# Designing a nanobody against a DUF2513 domain-containing protein

The target, a DUF2513 domain-containing protein from Gammaproteobacteria: MKIDHDYLKGLLEAFEDSGEPQTNIKLLLAQGYDYRTPEFLFHMRLLADRYLISRTNGGMGFGFSEASDSGGSWAVMPLRLTADGHDFLETMRNKEVWNTVKTGFKDASIGTLVDVSKRLFDGYVQKKIDGLLEQ

The starting nanobody, numbered sequentially along its chain: QVQLVETGGGLVQAGGSLRLSCAASGNTFIILDMGWFRQAPGKQRELVAAIPPKGFKIYADSVKGRFTISRDNTKGSVYLQMNSLKPEDTAVYYCAATRAPEDEDDYAYWGRGTQVTVSS

Computed backbone of the complex, before any changes:
Amino acid sequence: MKIDHDYLKGLLEAFEDSGEPQTNIKLLLAQGYDYRTPEFLFHMRLLADRYLISRTNGGMGFGFSEASDSGGSWAVMPLRLTADGHDFLETMRNKEVWNTVKTGFKDASIGTLVDVSKRLFDGYVQKKIDGLLEQ
Amino acid sequence: QVQLVETGGGLVQAGGSLRLSCAASGNTFIILDMGWFRQAPGKQRELVAAIPPKGFKIYADSVKGRFTISRDNTKGSVYLQMNSLKPEDTAVYYCAATRAPEDEDDYAYWGRGTQVTVSS
């Protein structure tokens, strides 16, 4: 399964849009991110692998358990964006950064997407700082 | 319409096991999301476990690893195997069903419930 950039951004936004400092897969379902689907599991694993999300208690995993019969199950547990997760989402809200990532790096790994997004965002900020200093 | 009948409740000592069964009537079982909910005295009804017709199961964190939900589409039944029972598991357990819930509170069909009592 390939990374869906719009799905990834929307999923991160769903974490942020919680009215609490945390969320869970029940709340994510209500926002259209269905824990029953393979697409949800795929993108959640990518976020967890890069420590963009975590359990609120600092424990391992994010609630999914493999089964030997090729099935799987979720436990409802409190999850949050990490600071790195918030930082990544911030870069994706910049329209210039996001459009560049979607068009120029669409087949990139999650690690490359995070690194490229940060570099592009830092360049945007520097350009903005330079503009302010010339006033 | 779907009618749901729970069986298998009773009194058990802490650390024991019970298996709840829910028989569903009607031809629509295979397309329904099936779930077990519980309500202890003075508490809100809570999700225990649910199993969709297709896709991943879900469990309350408090029961994960101790309880197992399963379904038999041929018999039109859903089961809850409850192991390592604790006094905190004491509640009325309800079987419930819906078509493609947007929220776990969207369950449309409910059984009458079966009492589970776990003594210390």

All structures and outcomes here are computed predictions, and none has been measured.

## The CDR2 and CDR3 loops

What does p.Phe56Gln + p.Ala100Asp + p.Glu102Asn do to the starting binder? Phe56, in CDR2, shares a backbone hydrogen bond with target Arg36 and nestles against Arg36, Thr37, Leu41, Phe64, Gly72 and Trp74. In CDR3, Ala100 has no stable contact and Glu102 grazes target Leu29 and Ala30. This candidate is a far poorer predicted binder than the parent, the best design so far. It cannot be placed reliably, and the lost ring is the likeliest cause.

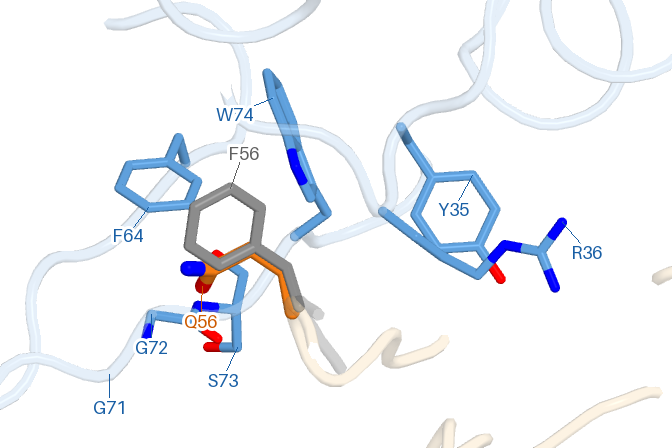
Mutation p.Phe56Gln is overlaid on the parent's pose near Arg36, Phe64 and Trp74, with the old side chain gray, the new one orange and target residues blue. Only one of the repeated predictions is pictured each time, with dashes for its possible hydrogen bonds; the text follows the consensus of the predictions, so the two can differ.

What about p.Phe56Asn alone, changing only the ring beside target Leu41, Phe64 and Trp74? Predicted affinity decreases sharply, again with no dependable binding mode. A small amide probably cannot fill this largely hydrophobic pocket.

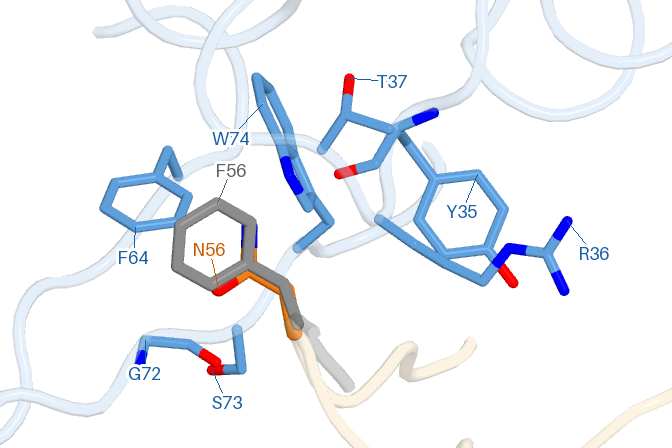
Mutation p.Phe56Asn is overlaid on the parent's pose near target Arg36, Phe64 and Trp74.

Does p.Ala100Arg matter, given that Ala100 makes no lasting contact? It is predicted to boost binding, and the candidate becomes the parent. Arg100 has no stable partner either, although binder Leu47 and Ile58 now touch target Lys26, and binder Lys64 rests against target Ser73. Any benefit appears indirect.

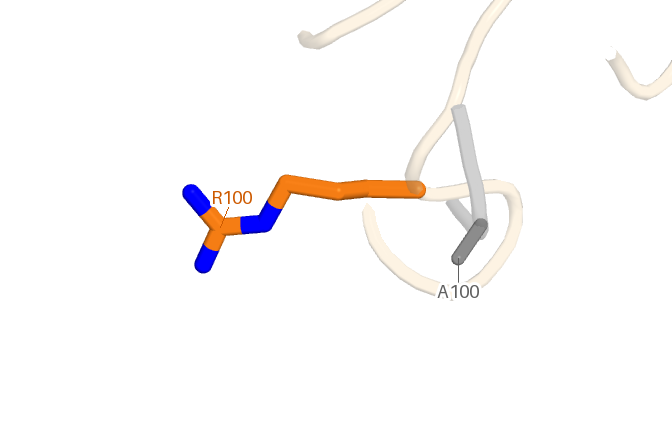
Mutation p.Ala100Arg is shown with the old binder overlaid on the new pose and no target residue near enough to draw.

How does p.Phe56Arg + p.Ile58Leu fare? Phe56 fills its pocket, while Ile58 lies against target Ile25, Lys26, Tyr35 and Val76. The pair is strongly disfavored by the calculation, which finds no convincing placement. A positive charge in a greasy pocket beside target Arg36 is the more plausible culprit.

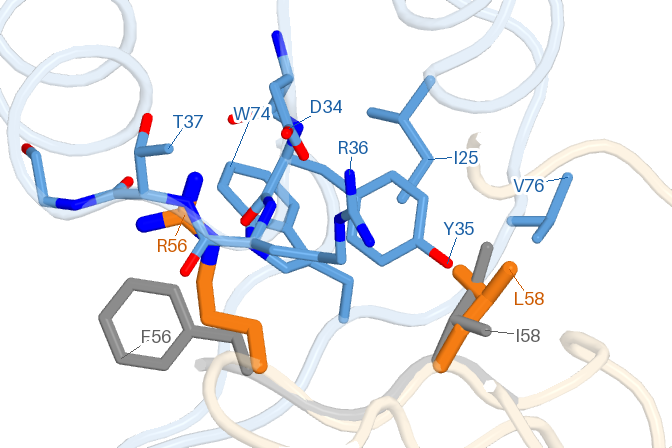
Mutations p.Phe56Arg + p.Ile58Leu are overlaid on the parent's pose near target Ile25, Tyr35, Arg36 and Trp74.

## The surface around target Tyr35 and Arg36

What follows from p.Glu104Leu in CDR3? Glu104 forms a salt bridge with target Lys26 in the starting design but has no persistent contact in the parent. Predicted affinity increases, and the mutation is kept. Leu104 settles against target Lys26, Leu29 and Tyr35, probably burying nonpolar surface. Binder Asp105 now pairs with Lys26, which binder Leu47 and Ile58 leave, and the backbone of binder Pro101 hydrogen-bonds to target Arg36.

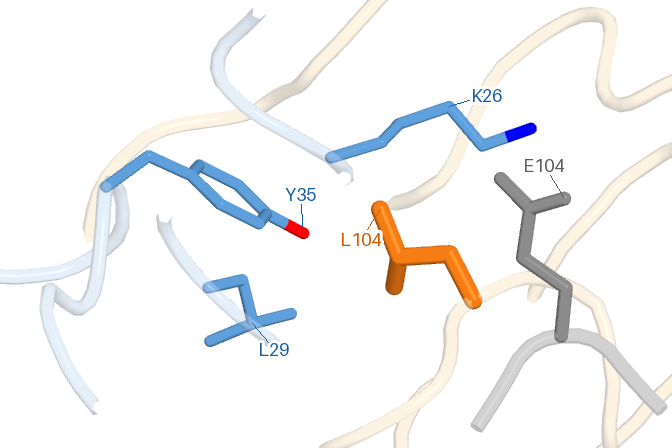
Mutation p.Glu104Leu is shown with target Lys26, Leu29 and Tyr35.

What is the effect of p.Ile58Phe, where isoleucine meets target Ile25, Tyr35 and Val76? It is predicted to diminish binding greatly. The ring keeps those partners and adds target Ala75, but binder Tyr59 loses its backbone hydrogen bond to target Val76, and binder Lys64 its bond to target Ser73. The extra bulk may pry CDR2 from the target's strand.

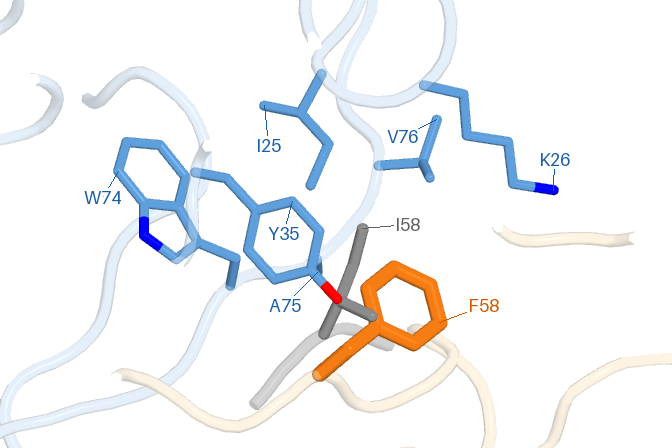
Mutation p.Ile58Phe is shown with target Ile25, Tyr35, Ala75 and Val76.

How does the interface respond to p.Asp33Glu + p.Phe56Trp? Asp33, in CDR1, forms a salt bridge with target Arg36, and Phe56 bonds to that residue's backbone. The candidate is a much poorer predicted binder. Glu33 only brushes Arg36, while Trp56 stays in the pocket without the backbone bond. Binder Pro101 also releases Arg36, and binder Leu104 leaves target Leu29 and Tyr35. A new salt bridge from binder Asp61 to target Arg55 apparently cannot compensate. Either larger side chain could be responsible.

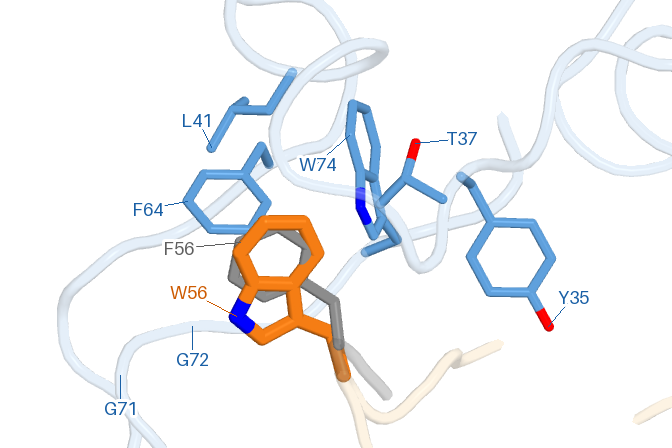
Mutation p.Phe56Trp is shown with target Thr37, Leu41, Phe64 and Trp74.

## CDR2 along the target's strand

What happens with p.Lys57Ser + p.Tyr59Arg + p.Arg100Met? Lys57 and Tyr59 both touch target Ser73 and pair with the strand's backbone, while Arg100 skims target Arg36. The set is predicted to be tolerated, with no clear change, so the parent stays. Backbone pairing survives and Ser57 adds hydrogen bonds to target Gly72 and Ser73, but binder Lys64 loses its bonds to target Ser65 and Ser73. Met100 holds no contact. Gains and losses may cancel.

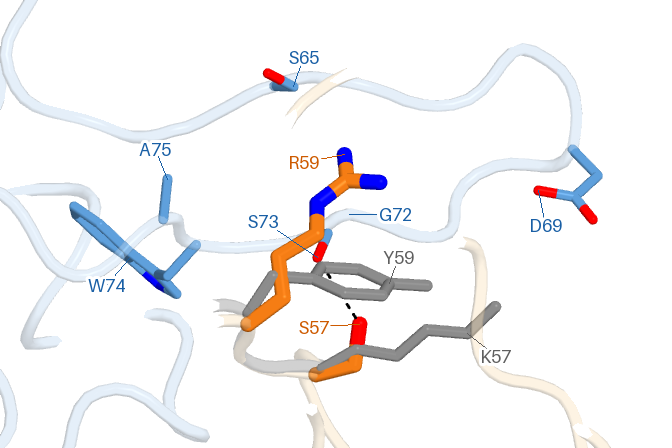
Mutations p.Lys57Ser + p.Tyr59Arg are shown with target Gly72, Ser73, Trp74 and Ala75.

Where does p.Ile58Val + p.Pro101Ala + p.Leu104Phe lead? Ile58 and Leu104 both lean on target Tyr35, and Pro101 bonds to target Arg36. The combination is predicted to be damaging. Val58 trades target Val76 for Trp74, Phe104 extends to target Ile25 and Val76, and Ala101 retains the backbone bond. The contacts give no clear cause, though losing proline might loosen CDR3.

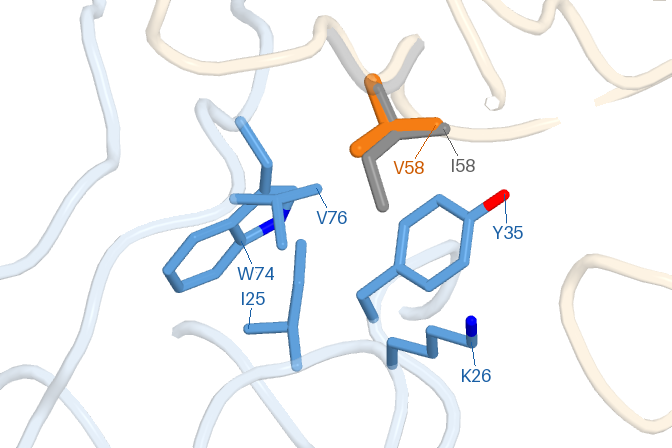
Mutation p.Ile58Val is shown with target Ile25, Tyr35, Trp74 and Val76.

What does the calculation make of p.Ala50Thr + p.Ile58Leu + p.Tyr59Ser? Ala50 grazes target Tyr35, Ile58 sits among target Ile25, Tyr35 and Val76, and Tyr59 covers target Ser73. Predicted affinity decreases. Thr50 remains marginal and Leu58 adds target Trp74, but Ser59 keeps only the backbone pairing. Binder Lys64 and Pro101 lose their hydrogen bonds to the target. Since Lys64 lets go with both arginine and serine at 59, the tyrosine may help position it.

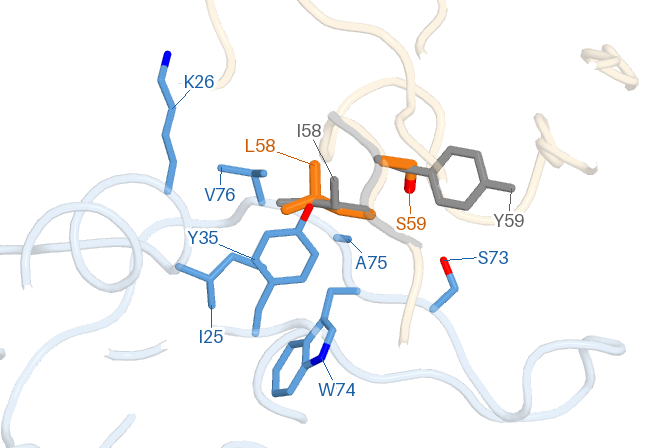
Mutations p.Ile58Leu + p.Tyr59Ser are shown with target Ile25, Tyr35, Ser73 and Val76.

And p.Ile58Leu + p.Glu102Thr? Ile58 has those same partners, and Glu102 lies at the fringe of target Leu29 and Ala30. This candidate is a better predicted binder and becomes the parent. Both new residues keep the old contacts, while binder Asp61 leaves target Met77, so the contacts do not explain the gain. Leucine evidently can fit at 58, suggesting that its companion mutations caused the earlier setbacks.

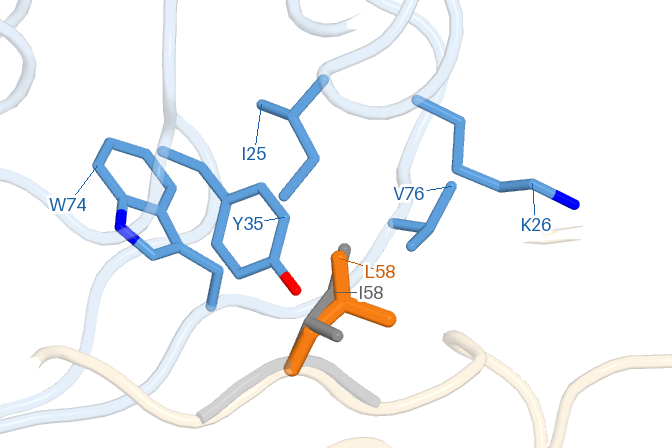
Mutation p.Ile58Leu is shown with target Ile25, Tyr35 and Val76.

What comes of p.Lys57Leu + p.Asp106Tyr + p.Tyr107Phe? Lys57 touches target Ser70 and Ser73 and pairs with the backbone of Trp74, whereas Asp106 and Tyr107 in CDR3 have no regular partners. The trio is predicted to be advantageous and is carried forward. Leu57 keeps the lysine's contacts and adds a backbone bond to target Gly72, although binder Phe56 slips off Trp74. Tyr106 and Phe107 make no stable contact. Extended strand pairing may help, but Ser57 makes that bond too in a candidate with no net gain.

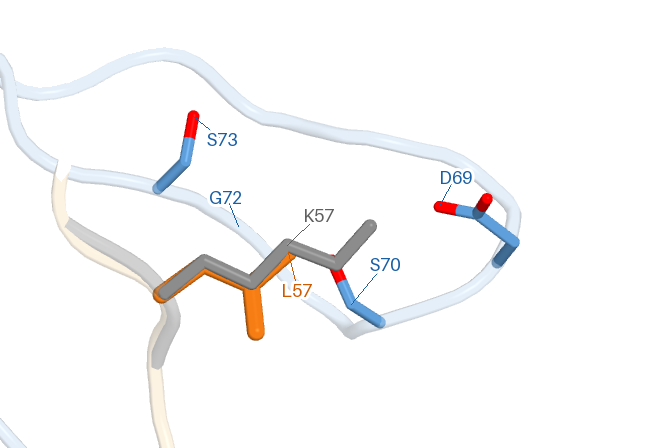
Mutation p.Lys57Leu is shown with target Ser70, Gly72 and Ser73.

## The CDR2 tip and its neighbors

Does p.Phe56Tyr change anything? Phe56 now lies among target Arg36, Thr37, Pro38, Leu41, Phe64, Gly71 and Gly72. Predicted affinity is essentially unchanged, and phenylalanine stays. Tyr56 reproduces the packing and the backbone bond to Arg36, suggesting that the ring does the work and the hydroxyl adds little.

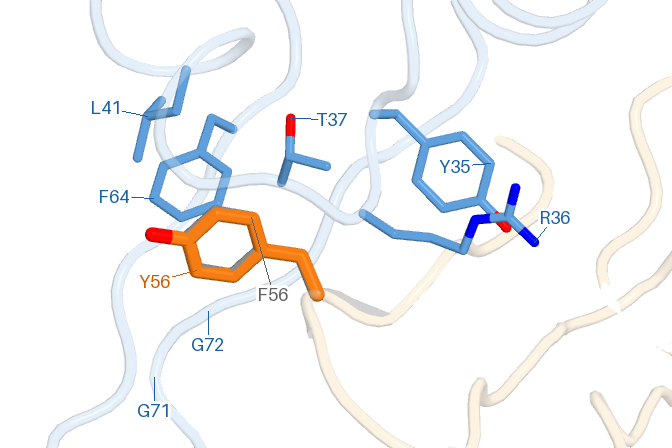
Mutation p.Phe56Tyr is shown with target Arg36, Leu41, Phe64 and Gly72.

How about p.Asp33Trp + p.Tyr59Asp + p.Thr102Leu? Asp33 pairs with target Arg36, Tyr59 runs along the target's strand, and Thr102 brushes target Leu29 and Ala30. The set is predicted to be severely damaging, leaving no credible arrangement of the complex. Tryptophan cannot form the salt bridge, a plausible cause, although the other mutations may contribute.

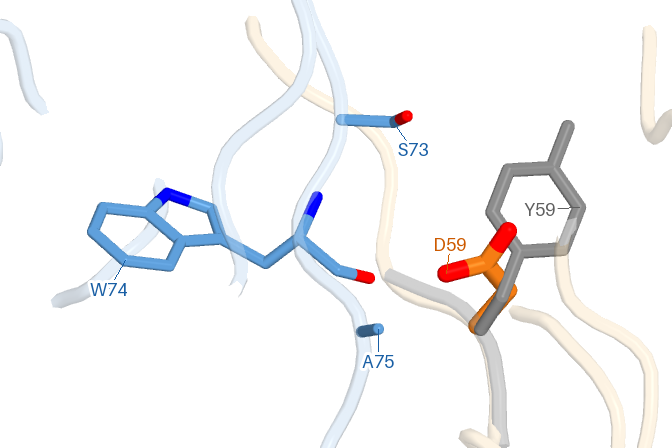
Mutation p.Tyr59Asp is overlaid on the parent's pose near target Ser73, Trp74 and Ala75.

What if p.Leu57Lys + p.Thr102Glu restores the original residues? Leu57 touches target Ser70 and Ser73 and bonds to Gly72 and Trp74, while Thr102 grazes target Leu29 and Ala30. The reversal is disfavored by the calculation. Lys57 keeps only the Trp74 bond, Glu102 stays peripheral, and binder Pro101 touches target Arg36 without its hydrogen bond. This hints that Leu57, Thr102 or both are useful.

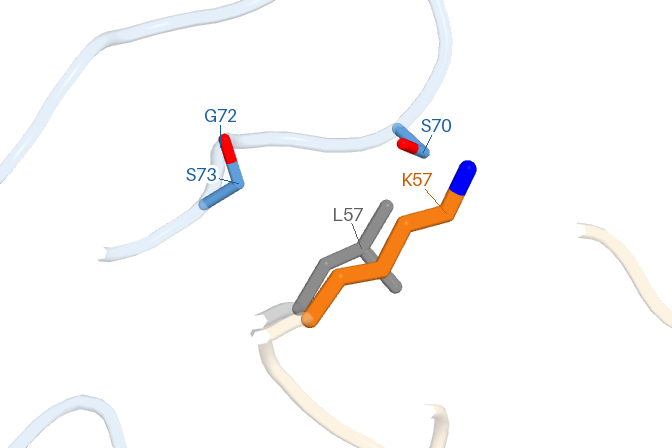
Mutation p.Leu57Lys is shown with target Ser70, Gly72 and Ser73.

## What this target wants

The best design carries p.Lys57Leu + p.Ile58Leu + p.Ala100Arg + p.Glu102Thr + p.Glu104Leu + p.Asp106Tyr + p.Tyr107Phe. It is a far better predicted binder than the start, with a confidently modelled interface.

Its sequence: QVQLVETGGGLVQAGGSLRLSCAASGNTFIILDMGWFRQAPGKQRELVAAIPPKGFLLYADSVKGRFTISRDNTKGSVYLQMNSLKPEDTAVYYCAATRRPTDLDYFAYWGRGTQVTVSS

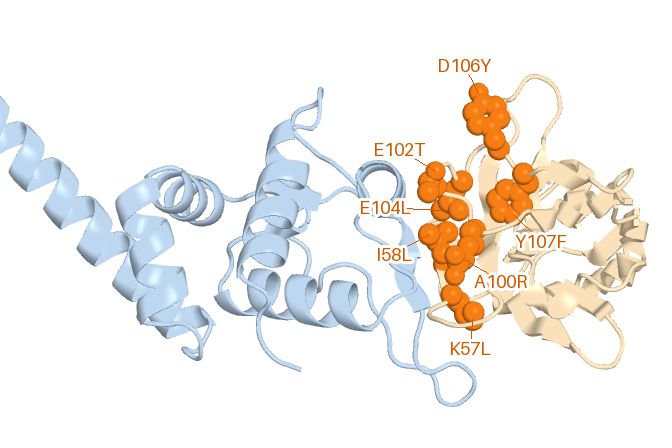
The whole final complex shows the target in pale blue, the binder in pale orange and side chains that differ from the start as orange spheres.

The predictions favor phenylalanine or tyrosine at binder position 56, in the pocket by target Leu41 and Phe64. They favor Asp33 opposite target Arg36, backbone pairing from binder positions 57 and 59 to the target's Gly72 to Val76 stretch, and leucine or isoleucine at 58. Leucine suits 104, against target Lys26, Leu29 and Tyr35, with binder Asp105 supplying the salt bridge. Arg100 is favored over alanine for unclear reasons, while support for binder Leu57, Tyr59 and Thr102 comes only from combined mutations.

The calculations argue against small polar residues at 56 and phenylalanine at 58. Arginine or tryptophan at 56 and replacements of Asp33 also look risky, though each appears only alongside other mutations.